# Replacements in a minibinder against a mycobacterial glyoxalase-family protein

The surface covered by the binder comprises an exposed strand edge, a neighbouring helix and a short polar loop. It belongs to a Glyoxalase/Bleomycin resistance protein/Dioxygenase superfamily protein from Mycobacteriaceae. All structures, and all judgements of whether a change strengthens, weakens or preserves binding, are computed rather than measured.

Target sequence: MSAADEGPAGAACWIDLGTPDPTPTVRFYEALFGWNVASPDSDGYRLATLEDHLVAAFGPAADPGAPYWTVYLHTDDAHTTARRIVDAGGSIVTAPAKVGDSGVAATAQDPNGATFALWQPTGHRGSWVSKRPGTLAGFELTVDDAAGIKRFWNAATGWTLDDSGSINCQGAVVGTWRPSALNVESTFSSPWLINLRAGNVSERMAHAITLGAIAIDPDRGILLDPAGTAFRLVT

Starting 84-residue minibinder: MKFNKKREGENLVSTFEYEGLKVYVKVRADYLLGVYKIDITLTNKNGRQLTVPSDRDLSMELYDAVEEAVEEAVDFWEEFYGGR

A model of the two together, with the target as the first chain:
């Protein structure tokens, strides 16, 4: 990923999926989007590419709540952001650490225990993310107002969740959010819902269903992959 | 600190106490990268955990690499949580 394609600080710039059984899940995303998923590295991490551009990764299950897509938020300083997360009431699961020469990653939890991650790229990365079908288009975050989650995100990342459902950071829209419905949060492993570009959403959704996905909210493009992991198709 | 090696697949693992924290070490050699890949998981008496991954040069003696990684992990713990 490059700085130009990573979006502003606070935007989603990377995703990966931890699963105890990656083979059928990898096959699903390869068939759906034409991703090419590499053999595992020494940590079991498998990079996915689309036409030689990095789009996502798969790895071992991160915790008993897996599988879910983990969203990586772009930060200019992973260590400073990690400290802000803790000061704001979150926690750090994996401390900021170098990932080869590509950047620094950390894994964190919001005050409700939902996992997200940080990515600090190197200043000289030349990787580009194409804006075509099969690429990350953002996320929707379900927010439980009673837990002070809006204050947490403001303190940790500088996000402002506005009344229109936009998440703003430093003058840019970095995502969307919705309030939790009183009856549905416990159904999903994570309040994070990734958006993947579909091109034609109806056609892509039909294809996903033939591959074993379940459309749980077809009007919003929300599906479960065959392992039960939620994702959203957008144009 | 005590480092009692056991094997879990390709990893050498050890569990011991250090400066009031429970330490779980997981280490393996990556000969292509030329490093020990070391994960230190610290747990306090209340069950709070922090994992600190690091790479250490394979030219280091294993015990020294692990000791350095544990000390670094404790420093991160102190910085983030301010105590044991």
């Amino acid at each position: 990923m490059s700085a130009a394609d990573e979006g502003p600080a606070g935007a989603a710039c990377w995703i990966d999926l931890g699963t105890p059984d990656p083979t059928p899940t990898v096959r699903f995303y390869e068939a759906l989007f034409g991703w090419n998923v590499a053999s595992p590295d020494s940590d079991g991490y498998r990079l996915a590419t689309l036409e030689d551009h990095l789009v996502a990764a798969f790895g071992p299950a991160a915790d008993p709540g897996a599988p879910y897509w983990t969203v990586y938020l772009h930060t200019d300083d992973a260590h400073t952001t990690a400290r802000r997360i803790v000061d704001a009431g979150g926690s750090i699961v994996t401390a900021p650490a170098k990932v080869g020469d590509s950047g620094v990653a950390a894994t964190a939890q919001d005050p409700n225990g939902a996992t997200f991650a940080l990515w600090q790229p190197t200043g000289h990365r030349g990787s580009w993310v194409s804006k075509r079908p099969g690429t990350l288009a953002g996320f929707e975050l379900t927010v439980d107002d009673a837990a002070g989650i809006k204050r947490f995100w403001n303190a940790a990342t500088g996000w402002t969740l506005d009344d229109s459902g936009s998440i703003n950071c430093q003058g840019a829209v970095v995502g969307t959010w919705r309030p939790s419905a009183l009856n549905v949060e416990s159904t999903f492993s994570s309040p994070w819902l990734i958006n993947l570009r579909a091109g034609n959403v109806s056609e892509r959704m039909a294809h996903a269903i033939t591959l074993g996905a379940i459309a749980i909210d077809p009007d919003r493009g929300i599906l479960l992959d065959p392992a039960g992991t939620a994702f959203r198709l957008v144009t | 600190m005590k480092f009692n090696k056991k094997r879990e697949g390709e990893n050498l693992v050890s569990t011991f106490e250090y400066e009031g924290l429970k330490v779980y070490v997981k280490v393996r050699a990556d000969y292509l990268l030329g490093v020990y890949k070391i994960d230190i998981t610290l747990t306090n008496k209340n069950g709070r955990q922090l994992t600190v991954p690091s790479d250490r040069d394979l030219s280091m003696e294993l015990y020294d690499a692990v000791e350095e990684a544990v000390e670094e992990a404790v420093d991160f713990w102190e910085e983030f949580y301010g105590g044991r």

At the outset, binder residues 50–53 lie along target residues 92–97. The binder's helix meets target His79, Ala82, Arg83 and Val86, while binder Arg28 and Asp30 reach the target loop bearing Ser42 and Asp43. Each mutant is made from the best design so far, called the template, and all replacements are in the binder.

## K5F, V25I, P53F and A65I

Binder Pro53 rests against target Thr94 and Ala97, whereas Lys5, Val25 and Ala65 make no lasting contact with the target. Predicted affinity shows a large decline from the template. The mutant cannot be placed reliably on the target. A phenyl ring may be too bulky at position 53, but its effect is not isolated.

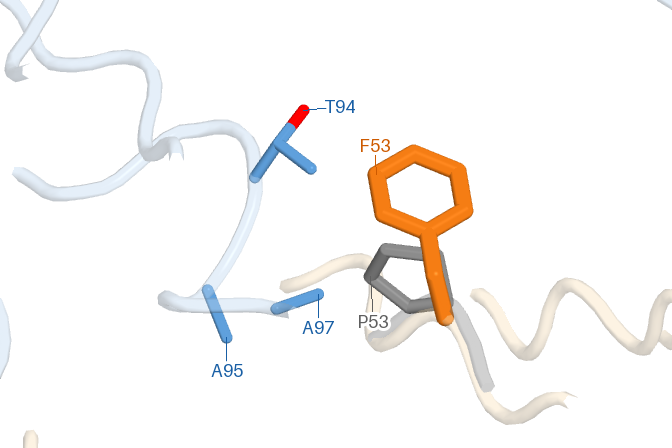
P53F overlaid on the template's pose, with the old side chain in gray, the new one in orange, and target Thr94, Ala95 and Ala97 in blue. Each close-up shows one of several predicted models, with close polar atoms joined by dashes; the text counts only contacts that most of the models share.

## D30K, P53L and Y81R

Binder Asp30 hydrogen-bonds to target Ser42, and Pro53 touches target Thr94 and Ala97. Binder Tyr81 lies against target Val86 and hydrogen-bonds to the backbone of target Ile92. In silico, this mutant's affinity falls far below the template's. No dependable binding mode emerges, possibly because the loop, strand and helix contacts are all disturbed at once.

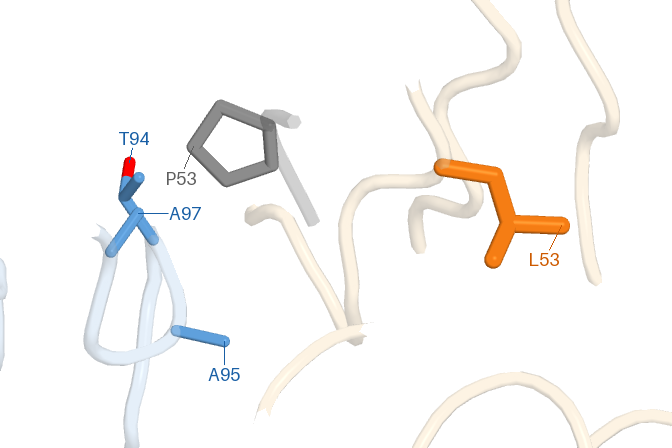
P53L overlaid on the template's pose, beside target Thr94, Ala95 and Ala97.

## L21F

Leu21, in the binder's third strand, does not engage the target. The computed verdict is that the replacement is inconsequential, and the template is kept. Phe21 likewise stays out of the interface, which probably explains the tolerance.

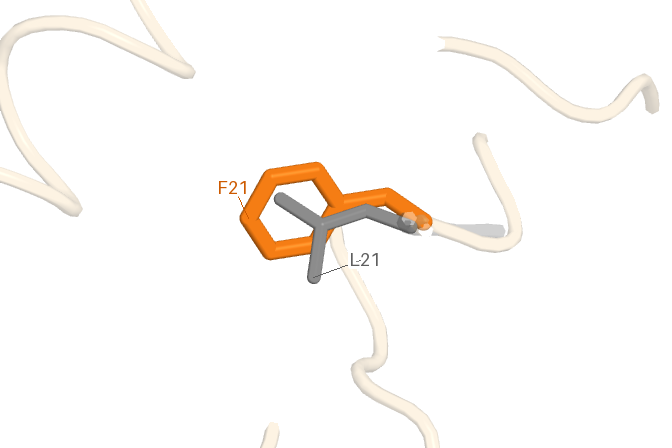
L21F, with no target residue near enough to be drawn.

## P53I

Binder Pro53, which contacts target Thr94 and Ala97, is replaced on its own. The net prediction is improved binding, and the mutant becomes the template. Ile53 retains only the Thr94 contact, and binder Val52 loses target Ala95, so added contacts do not explain the gain. A β-branched residue may suit this strand better than proline in this sequence context.

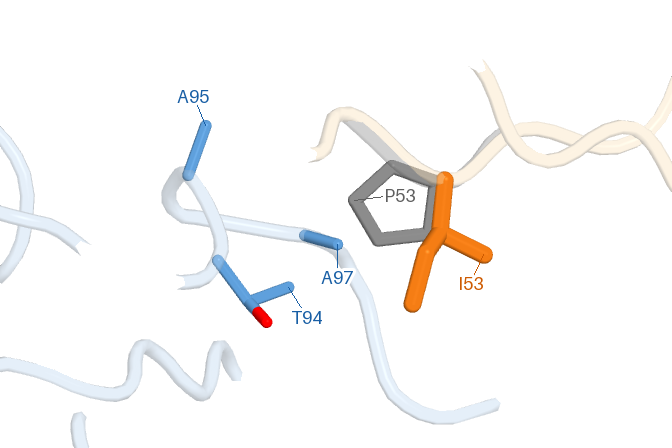
P53I beside target Thr94, Ala95 and Ala97.

## R28E, L50V and F76Y

Binder Arg28 hydrogen-bonds to target Ser42 and forms a salt bridge with target Asp43. Binder Leu50 covers target Ile92 and Ala95, and binder Phe76 touches target His79 and Ala95. Against the target, the mutant is predicted to perform far worse than the template. Its placement is uncertain. Plausible causes include repulsion from Asp43, a shorter side chain over Ile92 and a new hydroxyl in a largely nonpolar contact.

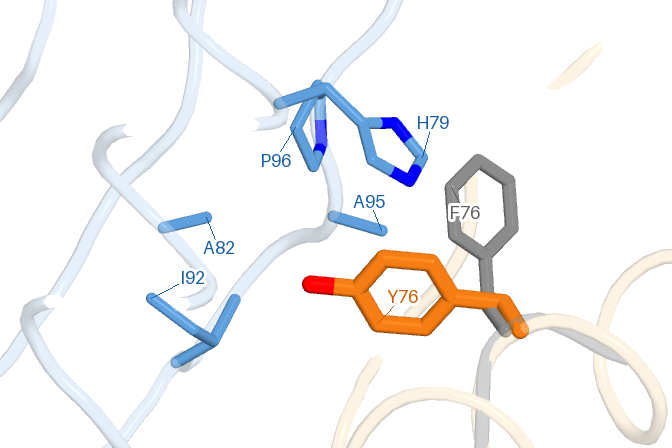
F76Y overlaid on the template's pose, among target His79, Ala82, Ile92, Ala95 and Pro96.

## R28E, L50V and A65I

The same replacements of Arg28, at the target loop, and Leu50, at the target strand, now accompany one at Ala65, a helix residue outside the interface. The combination is likely a setback for predicted binding. Glu28 sits near the like charge of target Asp43, and Val50 reaches target Ile92 but not Ala95; either could be costly. Nearby contacts also shift: binder Lys37 gains a hydrogen bond to target Ser42, for example, while binder Phe76 trades target His79 for Ile92. The milder decline suggests that F76Y contributes to the preceding result, although A65I also differs.

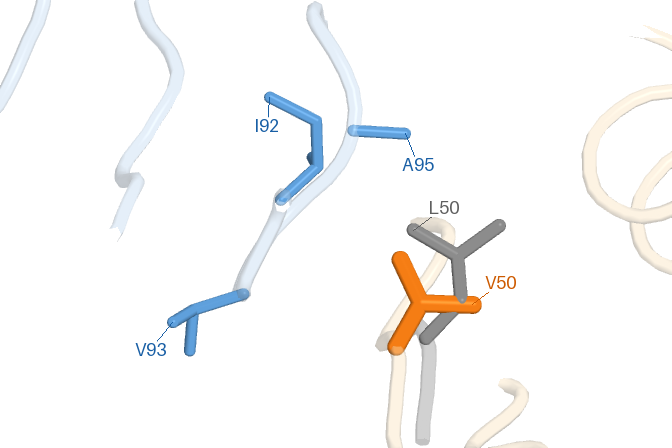
L50V beside target Ile92, Val93 and Ala95.

## N4D and A29E

Neither Asn4, in a binder loop, nor Ala29, in the third strand, has a persistent partner on the target. Predicted affinity shows an improvement over the template, and both replacements are carried forward. Neither new acidic side chain engages the target, so the contacts leave the gain unexplained.

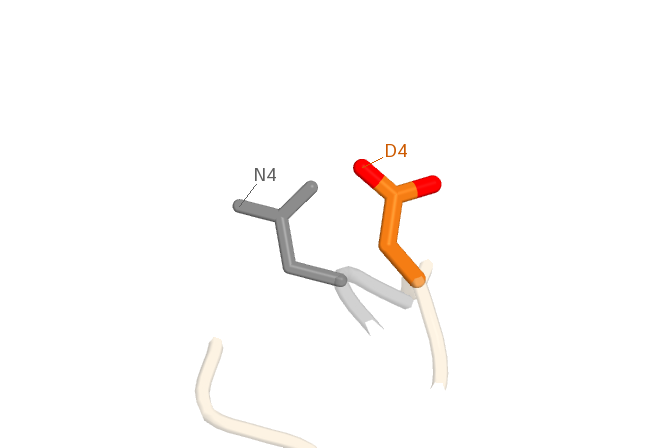
N4D, with no target residue within drawing range.

## F76L

Phe76, in the binder's helix, leans on target His79 and Ala95. In silico, affinity drops steeply relative to the template. Leu76 touches target Ile92 and Ala95, and the binder sits differently on the target. In this template, the aromatic contact with His79 may help set the binder's orientation.

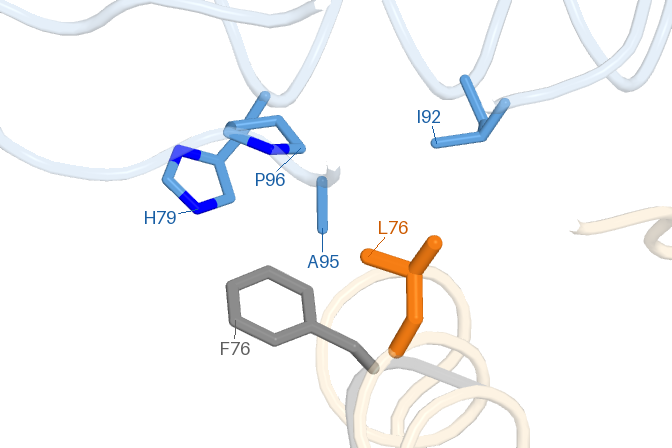
F76L among target His79, Ile92, Ala95 and Pro96.

## N11K, I53F, S54G and A69S

Binder Ile53 touches target Thr94, while Asn11, Ser54 and Ala69 have no stable contact with the target. The computed verdict is strongly detrimental. Phe53 still meets Thr94, but binder Asp30 loses its hydrogen bond to target Ser42, and binder Lys37 loses a salt bridge that it makes with target Asp43 in the template. A bulky ring beside a flexible glycine may unsettle the strand, although no single replacement can be blamed.

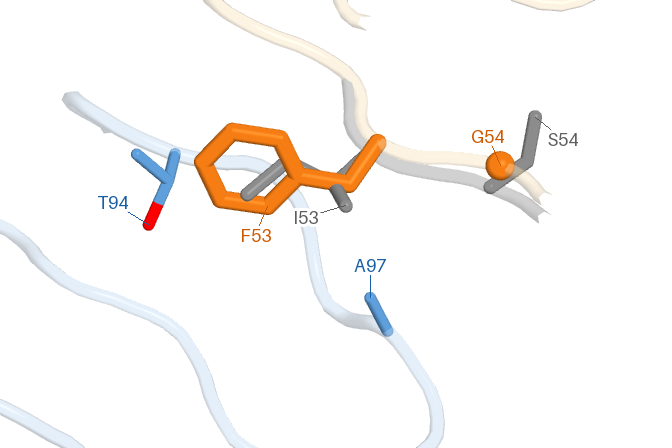
I53F and S54G beside target Thr94 and Ala97.

## R28H, T51E and E79I

Binder Arg28 engages target Ser42 and Asp43, Thr51 pairs through its backbone with target Val93 and Ala95, and Glu79 forms a salt bridge with target Arg83. The net prediction is much poorer binding. Modelling yields no convincing complex, perhaps because salt-bridging residues are removed on both flanks of the paired strand.

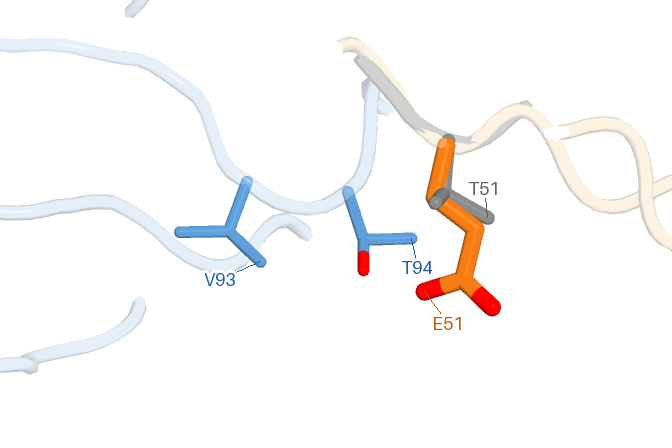
T51E overlaid on the template's pose, beside target Val93 and Thr94.

## L50Y and E79I

Binder Leu50 lies on target Ile92 and Ala95, and binder Glu79 pairs with target Arg83. Against the target, this mutant is expected to fare far worse than the template. No reliable arrangement is found. Tyrosine may be too large for the nonpolar patch, and isoleucine cannot complement the charge of Arg83, but these effects are not separated.

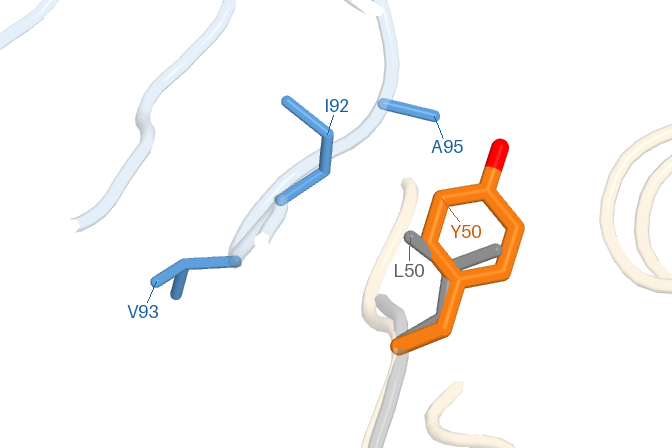
L50Y overlaid on the template's pose, beside target Ile92, Val93 and Ala95.

## I53P, S59K and F76L

Binder Ile53 contacts target Thr94, Phe76 contacts target His79 and Ala95, and Ser59 lies in a loop outside the interface. The combination is likely an improvement in predicted binding, and it becomes the template. The restored Pro53 reaches target Thr94 and Ala97, and binder Val52 regains target Ala95. Leu76 only grazes His79 and Ala95, and Lys59 finds no partner on the target.

The earlier single replacements favor Ile53 and Phe76, so these preferences appear to depend on context. Proline may seat the strand in a way that accommodates Leu76, or Lys59 may act indirectly.

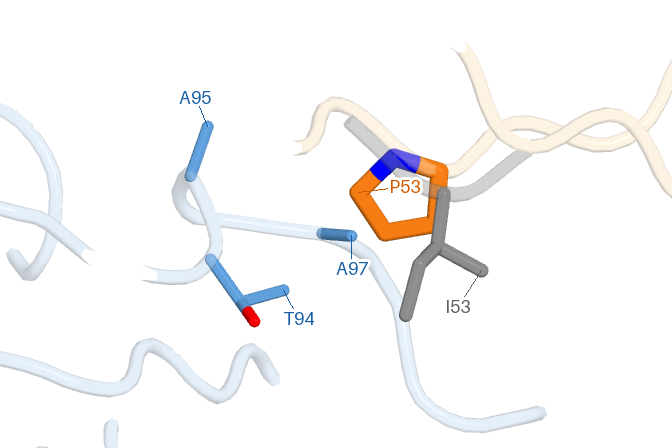
I53P beside target Thr94, Ala95 and Ala97.

## V23I, T51S and Y81F

Binder Val23 is outside the interface, Thr51 pairs with target Val93 and Ala95, and Tyr81 contacts target Val86 and the Ile92 backbone. Predicted affinity shows a decline from the template. Ser51 preserves the backbone pairing and Phe81 still touches Val86, but the hydrogen bond to Ile92 is gone, and binder Phe80 loses target His79. The missing tyrosine hydroxyl is a plausible cause, as is serine's weaker preference for strands.

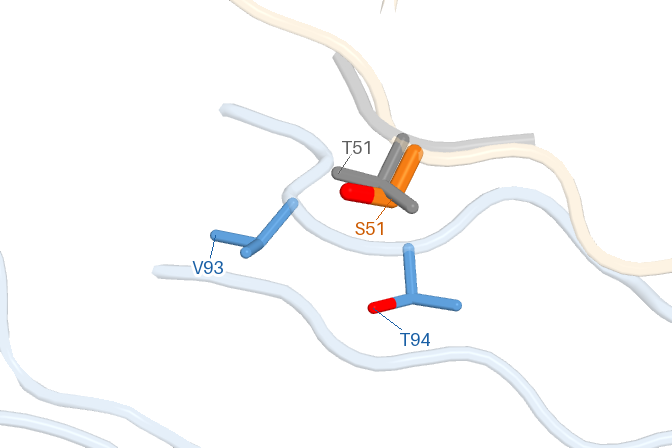
T51S beside target Val93 and Thr94.

## T51I, L76D, E79L and F80K

Binder Thr51 pairs with the target strand, and Leu76 brushes target His79 and Ala95. Binder Glu79 bonds with target His79 and Arg83, while Phe80 nestles among target His79, Ala82, Arg83 and Pro96. In silico, affinity declines sharply from that of the template. The binder has no well-defined position. The likely difficulty is that the helix's chemical pattern is inverted, with charges at nonpolar positions and leucine in place of a salt-bridging glutamate.

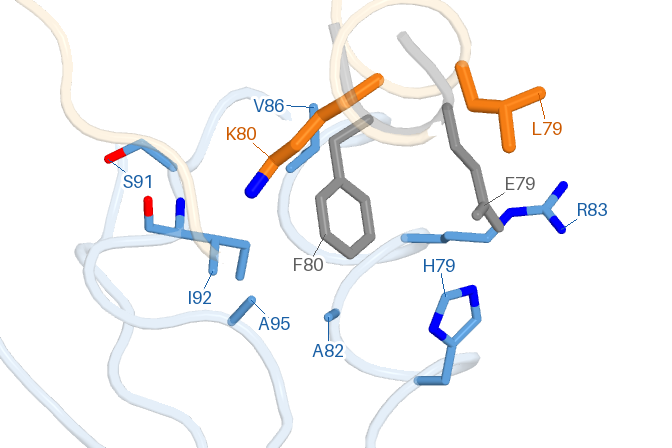
F80K and E79L overlaid on the template's pose, near target residues including His79, Ala82, Arg83 and Val86.

## K5F, R7E, L21F and T51L

Of these binder residues, only Thr51 consistently contacts the target, through backbone hydrogen bonds to Val93 and Ala95. The computed verdict is beneficial, and all four replacements are kept. Leu51 maintains the pairing and adds a contact with target Thr94, while the other three remain outside the interface. The longer nonpolar side chain may explain the gain, although T51L is not tested alone.

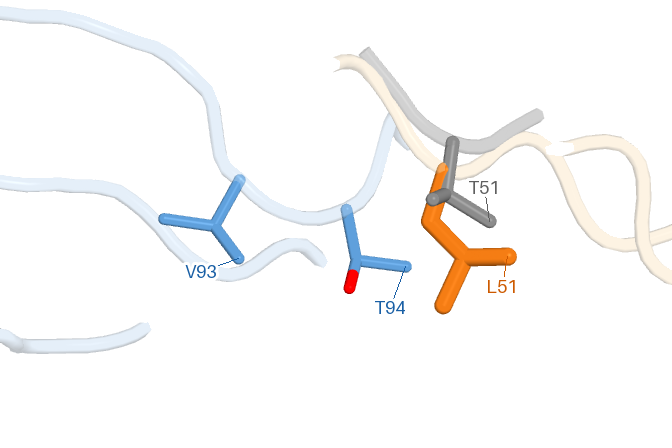
T51L beside target Val93 and Thr94.

## The design carrying N4D, K5F, R7E, L21F, A29E, T51L, S59K and F76L

This last mutant is the best overall. It is predicted to bind far better than the starting design, and its interface is modelled with confidence.

Final sequence: MKFDFKEEGENLVSTFEYEGFKVYVKVREDYLLGVYKIDITLTNKNGRQLLVPSDRDLKMELYDAVEEAVEEAVDLWEEFYGGR

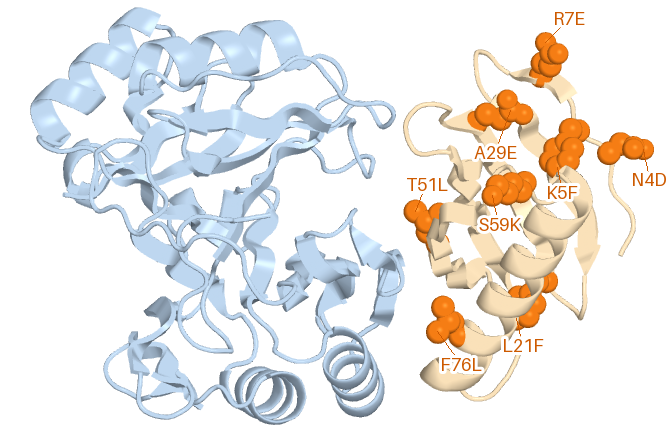
The final complex, with the target in pale blue, the binder in pale orange and side chains that differ from the start as orange spheres.

The predictions favor a binder strand whose backbone pairs with target Val93 and Ala95 and whose side chains are nonpolar and moderate in size: Leu50, Leu51, Val52 and, depending on context, proline or isoleucine at 53. At the target loop, they favor binder Arg28 to complement Asp43 and binder Asp30 to hydrogen-bond to Ser42. On the binder's helix, they favor acidic Glu79 opposite target Arg83, aromatic Phe80 between the target helix and Pro96, and Tyr81 with its hydroxyl available to the target Ile92 backbone. Position 76 takes phenylalanine or, in a suitable context, leucine.

The changes to avoid, inferred mostly from combined replacements, are an acid at binder position 28, aromatic rings at 50 or 53, a nonpolar residue at 79 and charges at 76, 80 or 81.